The target is the molybdopterin-guanine dinucleotide biosynthesis protein B (MobB) domain-containing protein from Planctomycetota.

Target sequence: MNSKDVTIITIVGKQNAGKTTLLGDLIPKLKEHGYTVGTLKYNIRKFDIDHDGKDTYKYYHSGADSVALSSQNKVAVIKKTARPLTLHEIIDTHLNDVSIVLVEGYREGDYPRIRITDSLEVESDNELLLIKENPETGRFSEKDINRALDFIKNILKK

Starting minibinder sequence: GEETLKIKLEARRKDKDPDGRFRISLLVLIFENDDSYTVLRAKVFRFKIGDSETIPLFEGFVVEVTLLSENRLKARVFRDGKLIQEQILKLN

A model of the two together, with the target as the first chain:
Amino acid sequence: MNSKDVTIITIVGKQNAGKTTLLGDLIPKLKEHGYTVGTLKYNIRKFDIDHDGKDTYKYYHSGADSVALSSQNKVAVIKKTARPLTLHEIIDTHLNDVSIVLVEGYREGDYPRIRITDSLEVESDNELLLIKENPETGRFSEKDINRALDFIKNILKK
Amino acid sequence: GEETLKIKLEARRKDKDPDGRFRISLLVLIFENDDSYTVLRAKVFRFKIGDSETIPLFEGFVVEVTLLSENRLKARVFRDGKLIQEQILKLN
């Protein structure tokens, strides 16, 4: 089942540079075009998706090594790991059932990349799209979102 | 008033690979209404002389590049299949 090719696109930018806004606008358009989409924020320092007052939060902090929630149409799993997992370990295990994975915060390798910046510096061999947000609103025009969509679609055709 | 895209191309030859291919960096700068660039596309090719590739962009634009010699890259820009721009880029 792991023979399906998952397309990885990295998204980079300065802190508060509109990565969340870009992904929030881009994901619906990818879905409209029939793609299945995963996201990954890589190498963050600390996170809690759970919160106090939930049973799984209590179980995790009481020492459970893995906790899970299941409902009619979704599953959430939180696992302790002995070491940081690599990008490929995460995708191959948890994100191999989608056609596209959008990865924030991953700057290694030769993956196609969208960079949010107003700089013209090209520092790598990545296939690259540079876009910039409107400096007054922090948002992207529909035209620029469609151009990002076209970039991804063209990567997928290969 | 015309709302046309201007496409500027810049290219540079980088170091050769051990197998004799040239690394060619292409930058595509996309301008609207004479403003500063709004979108930049970049790609590095690994070409022998005579190799050709196409780069689909967006909005019907496609860039085709062909390495003519160590120092010359032919670039053709199409929109919706129609050639709209052709130039020879001198490589350093």
């Amino acid at each position: 089942m792991n023979s399906k090719d998952v397309t990885i696109i990295t998204i980079v930018g300065k802190q508060n540079a509109g990565k969340t806004t870009l992904l929030g606008d881009l994901i619906p358009k990818l879905k409209e075009h029939g793609y299945t989409v995963g996201t990954l924020k890589y190498n963050i320092r600390k996170f809690d998706i759970d919160h106090d007052g939930k049973d799984t939060y209590k179980y995790y902090h009481s020492g459970a090594d893995s906790v899970a929630l299941s409902s009619q149409n979704k599953v959430a799993v939180i696992k302790k790991t002995a070491r940081p997992l690599t990008l490929h370990e995460i995708i191959d295990t948890h994100l191999n059932d989608v056609s596209i994975v959008l990865v924030e915060g991953y700057r290694e390798g030769d993956y196609p990349r969208i960079r949010i910046t107003d700089s013209l510096e090209v520092e790598s061999d990545n296939e690259l799209l540079l876009i910039k947000e409107n400096p007054e609103t922090g948002r992207f025009s529909e035209k620029d979102i469609n151009r990002a969509l076209d970039f991804i679609k063209n990567i997928l055709k290969k | 008033g015309e709302e046309t895209l201007k496409i500027k191309l810049e290219a540079r030859r980088k170091d050769k690979d051990p197998d004799g291919r040239f690394r060619i960096s292409l930058l595509v700068l996309i301008f609207e209404n004479d403003d500063s660039y709004t979108v930049l596309r970049a790609k590095v090719f690994r070409f022998k002389i005579g190799d050709s590739e196409t780069i689909p962009l967006f909005e019907g634009f496609v860039v085709e590049v062909t390495l003519l010699s160590e120092n010359r890259l032919k670039a053709r820009v199409f929109r919706d299949g129609k050639l709209i721009q052709e130039q020879i880029l001198k490589l350093n």

All structures, and whether each mutation helps or harms binding, are computational predictions that no experiment has checked.

## Trial 1: L57->F

In the starting design, the first parent, binder L57 hydrogen-bonds through its backbone to target N154. Phenylalanine here is predicted to destabilize the complex greatly. No reliable binding mode emerges. A backbone bond does not explain this preference, but the ring may be too bulky for the local fold.

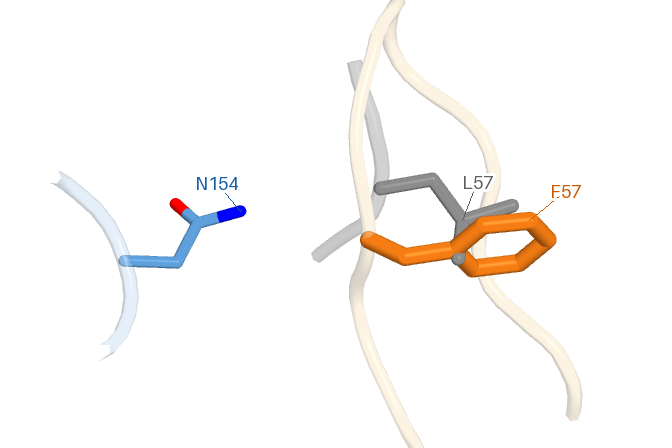
L57->F near target N154, with the old side chain gray, the new one orange and target residues blue. Here and below, any dashes link polar atoms that lie close in one sampled model; the text goes by what most predictions agree on, which may be fewer bonds.

## Trial 2: L40->E + K43->N

Binder L40 lies against target L120 and L130 and pairs with the L130 backbone, while binder K43 forms a salt bridge with target E127. The prediction is severe destabilization, with the binder's placement uncertain. A carboxylate among leucines and a lost charge pair could each contribute.

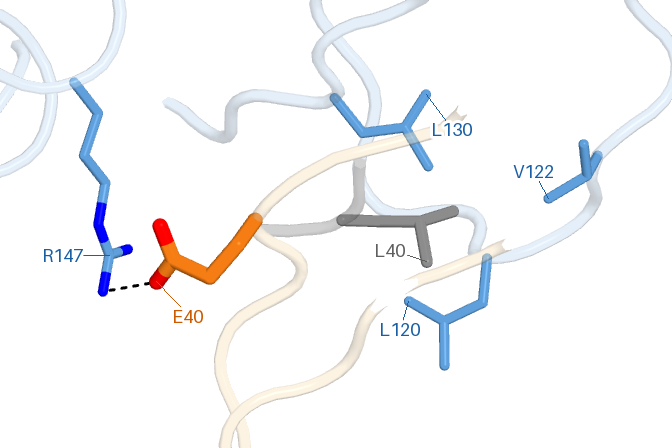
L40->E with target L120, V122, L130 and R147.

## Trial 3: L29->M + K43->R

Binder L29 contacts target L120, and binder K43 pairs with target E127 near the like-charged target K158. Together the mutations are predicted to destabilize the complex. M29 has no persistent partner, and R43 still touches E127 and neighbors K158 but lacks the salt bridge. Either loss may be responsible.

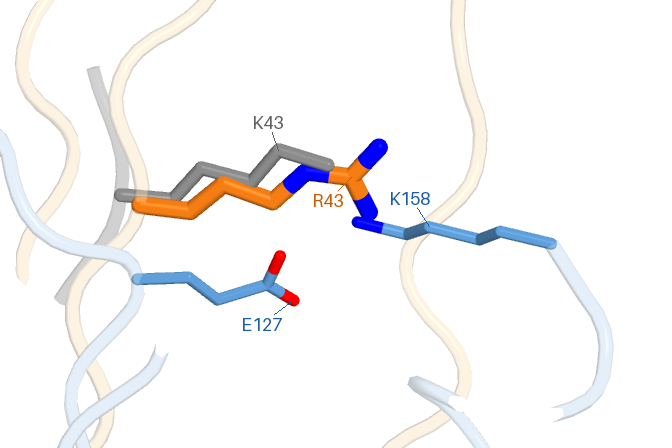
K43->R with target E127 and K158.

## Trial 4: R41->K

Binder R41 rests on target E127 and F151 and forms a salt bridge with E127. Although it preserves the charge, lysine is predicted to destabilize the complex sharply. The variant cannot be positioned reliably. Arginine's flat guanidinium group probably combines charge pairing and aromatic contact in a way lysine cannot.

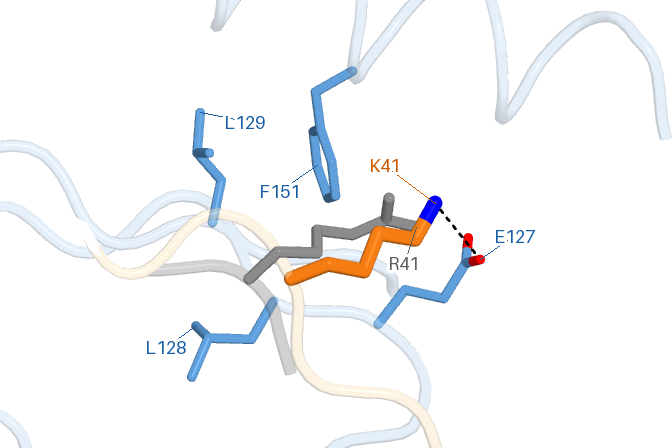
R41->K with target E127, L128, L129 and F151.

## Trial 5: R41->P + A42->K

Next to R41, binder A42 touches target V122 and L128 and pairs with the L128 backbone. Heavy destabilization is predicted for the double mutant, whose docking is unresolved. Proline removes the arginine's contacts and may distort the pairing strand, while lysine brings charge to a nonpolar patch. Their effects cannot be separated.

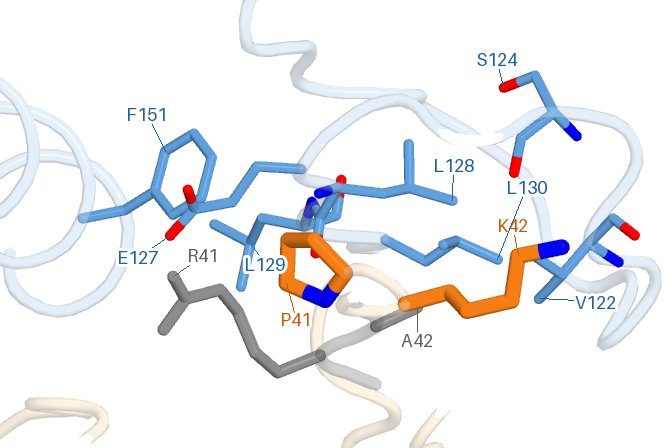
R41->P + A42->K laid onto the parent's pose, with target V122, E127, L128 and F151.

## Trial 6: L27->G + Y37->V

Binder L27 covers target V122, and binder Y37 contacts target L120 and hydrogen-bonds to K132. This pair is predicted to destabilize the complex substantially, leaving no dependable arrangement of the chains. Both mutations remove nonpolar surface, and glycine may also loosen the binder's sheet.

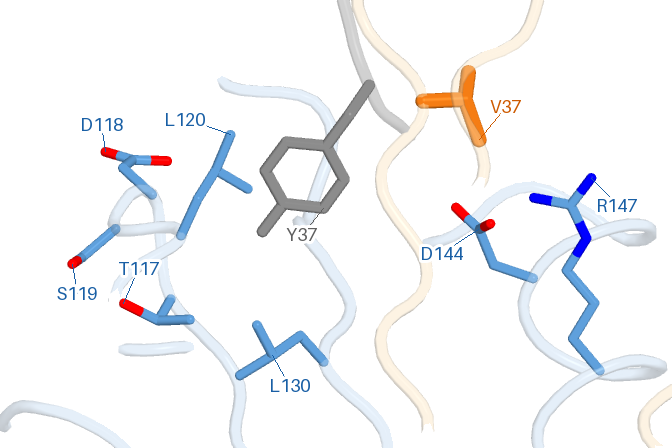
Y37->V with target D118, L120, L130 and D144.

## Trial 7: A42->V + F58->R

Binder A42 sits against target V122 and L128, and binder F58 against target R147 and D150. The complex is predicted to lose much of its stability, and no convincing pose is found. Arginine could be repelled by R147, or branched valine could crowd the paired backbones.

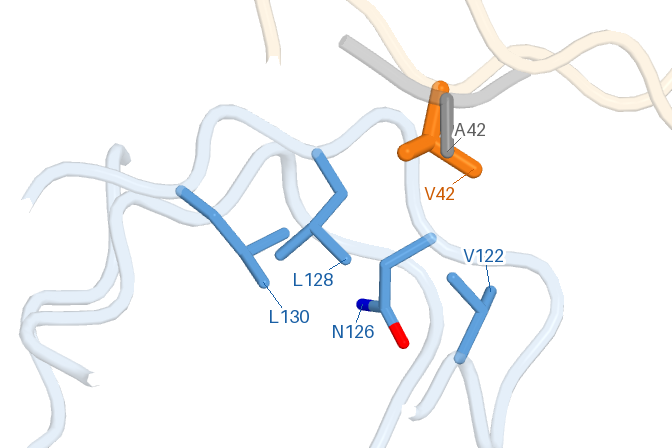
A42->V laid onto the parent's pose, with target V122, N126, L128 and L130.

## Trial 8: A42->H

Binder A42, the neighbor of target V122 and L128, now changes alone. Predicted stability is essentially unchanged, and the parent is retained. H42 keeps alanine's contacts, touches target D125 and hydrogen-bonds to the target N126 backbone, while binder Y37 gains a bond to the target L120 backbone. The site seems to have room for a ring, though the added contacts bring no net benefit.

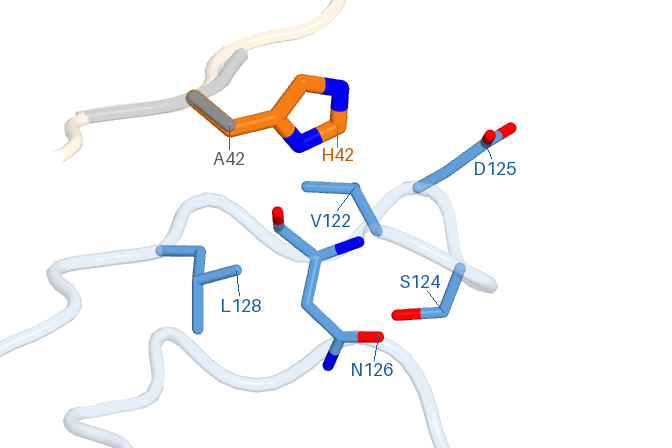
A42->H with target V122, D125, N126 and L128.

## Trial 9: V39->I + I55->L

Binder V39 contacts target L129, whereas binder I55 has no consistent target partner. The pair is predicted to stabilize the complex and becomes the parent. I39 now lies against target R147, L55 grazes target E127, and binder L40 loses contact with target L120. Isoleucine's extra carbon may help it reach the arginine's aliphatic stem, but neither mutation is tested alone.

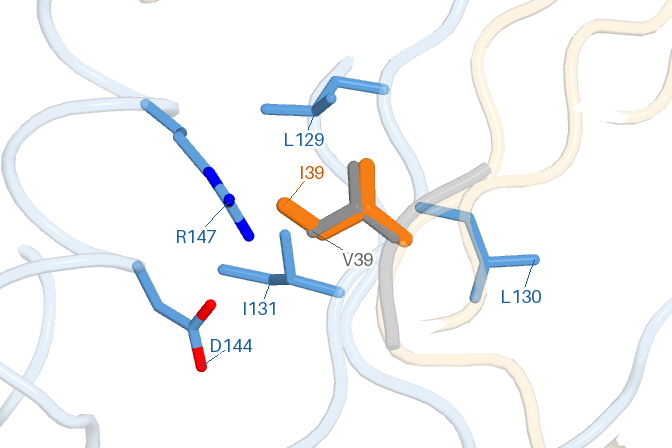
V39->I with target L129, I131, D144 and R147.

## Trial 10: E32->V

Binder E32 forms salt bridges with target K143 and R147. Valine is predicted to stabilize the complex greatly and is carried into the new parent. V32 itself makes no lasting target contact. Instead, binder E3 pairs with R147, and binder T38 and L40 gain contact with target L120. The benefit is probably indirect: valine suits a β-strand and may improve how the sheet sits, while another glutamate supplies the charge.

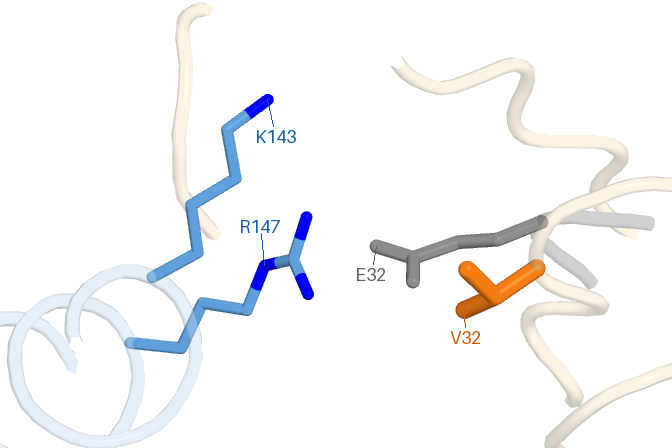
E32->V with target K143 and R147.

## Trial 11: A42->E

In the current parent, binder A42 touches target L128 and pairs with its backbone. A large predicted destabilization follows from glutamate, and the binding mode becomes uncertain. Since histidine was tolerated in an earlier parent, size alone is an unlikely cause. Negative charge probably fits poorly between the target's nonpolar residues and its acidic loop.

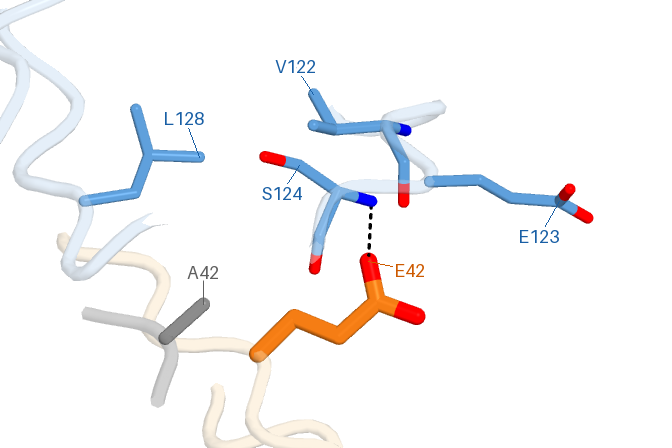
A42->E with target V122, E123, S124 and L128.

## Trial 12: L5->H

Binder L5, in the first strand, only brushes target R147. Histidine is predicted to destabilize the complex strongly. H5 makes no regular target contact, and the salt bridge from binder E3 to R147 disappears, although binder L29 settles against target L120. Leucine may help hold the neighboring E3 in place.

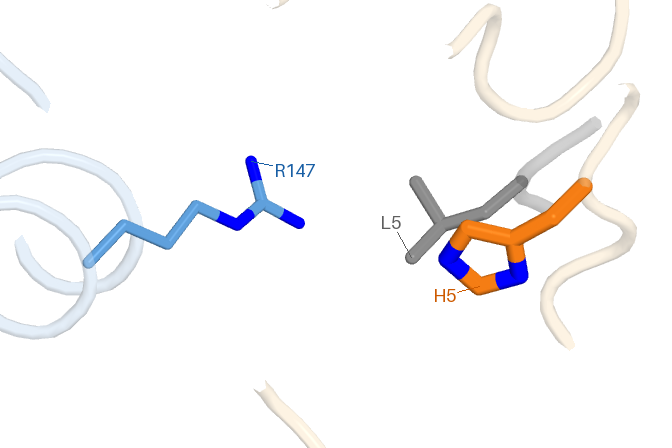
L5->H with target R147.

## Trial 13: L29->D

Binder L29 makes only marginal contact with target L120 in the parent. With aspartate, the complex is predicted to be far less stable and has no well-defined geometry. So light a contact hardly explains this. Aspartate is poorly suited to strands and may also disturb nearby nonpolar packing.

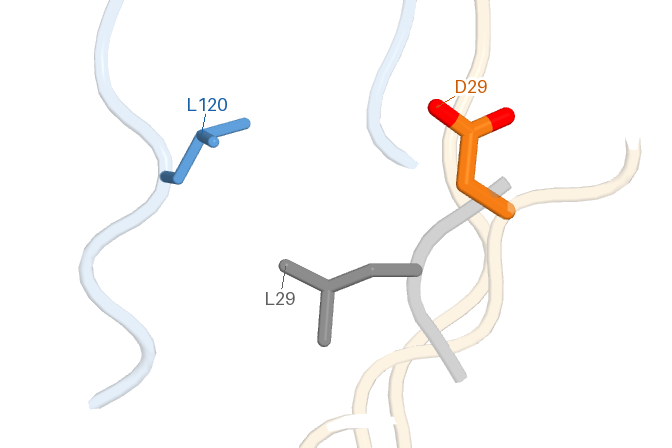
L29->D with target L120.

## Trial 14: Y37->W + E59->D

Binder Y37 touches target K132 and D144 and hydrogen-bonds to the K132 backbone, while binder E59 pairs with target R147. The combination is predicted to destabilize the complex. W37 spreads across target D118, L120, L130 and K132, and D59 keeps the salt bridge. Binder T38 gains hydrogen bonds to target K132 and D144, and binder L29 meets L120. However, T38 and L40 both leave L120, and L40 also leaves target V122. The larger ring may displace better packing, though the shorter acid could share responsibility.

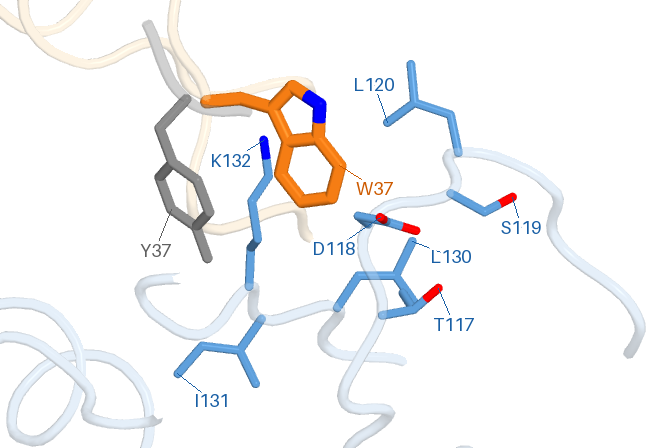
Y37->W with target D118, L120, L130 and K132.

## Trial 15: S36->D + V44->I

Binder S36 has no stable target contact, and binder V44 rests on target D125. Pronounced destabilization is predicted. D36 skims target K132, and I44 stays on D125. Binder Y37 gains contact with target L120, and binder T38 exchanges its L120 contact for hydrogen bonds to target K132 and D144. Binder K14 loses its salt bridge with D125, and binder L40 leaves target V122. These shifts suggest a less favorable seating of the strand, attributable to either mutation.

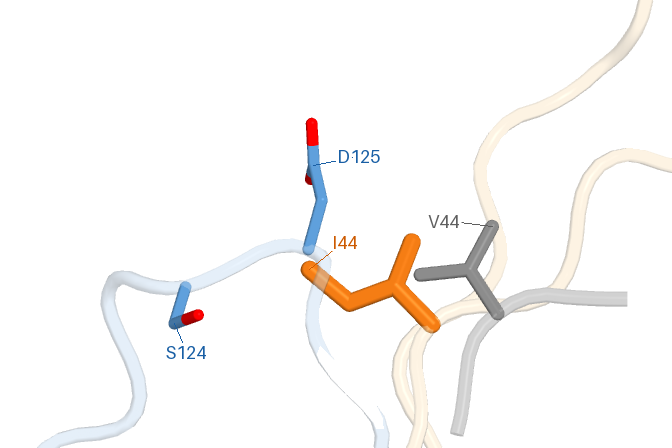
V44->I with target S124 and D125.

## Final design and target preferences

The best design is the trial 10 variant, carrying E32->V + V39->I + I55->L. Its interface is modelled with confidence, and its complex is predicted to be far more stable than the starting one.

Final sequence: GEETLKIKLEARRKDKDPDGRFRISLLVLIFVNDDSYTILRAKVFRFKIGDSETLPLFEGFVVEVTLLSENRLKARVFRDGKLIQEQILKLN

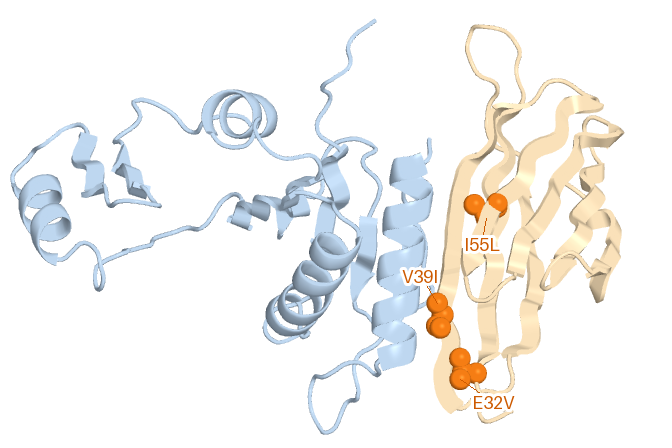
The final complex, with the target pale blue, the binder pale orange and side chains that differ from the start as orange spheres.

The predictions favor a binder strand that extends the target's sheet, with binder positions 40 and 42 pairing with the backbones of target L130 and L128. Binder L27, T38 and L40 cover the nonpolar patch of target L120, V122 and L130, with Y37 alongside at target K132. Position 42 accepts alanine or histidine, and position 41 favors arginine against target E127 and F151.

Complementary charges flank this strand in the best model. Binder K14 and R23 meet target D125, and binder K43 meets target E127. On the target helix, binder E3 and E59 pair with R147, E3 also reaches K143, and binder I39 and F58 pack against R147.

The predictions also favor valine over glutamate at binder position 32, and leucine at 5, 29 and 57, although these side chains contact the target little. They disfavor acids at 29 and 42 and lysine at 41. Less certainly, because the mutations came in pairs, they disfavor charge at 40, proline in the pairing strand, and trimming the side chains at 27 and 37. Additional contacts alone do not ensure a more stable predicted complex.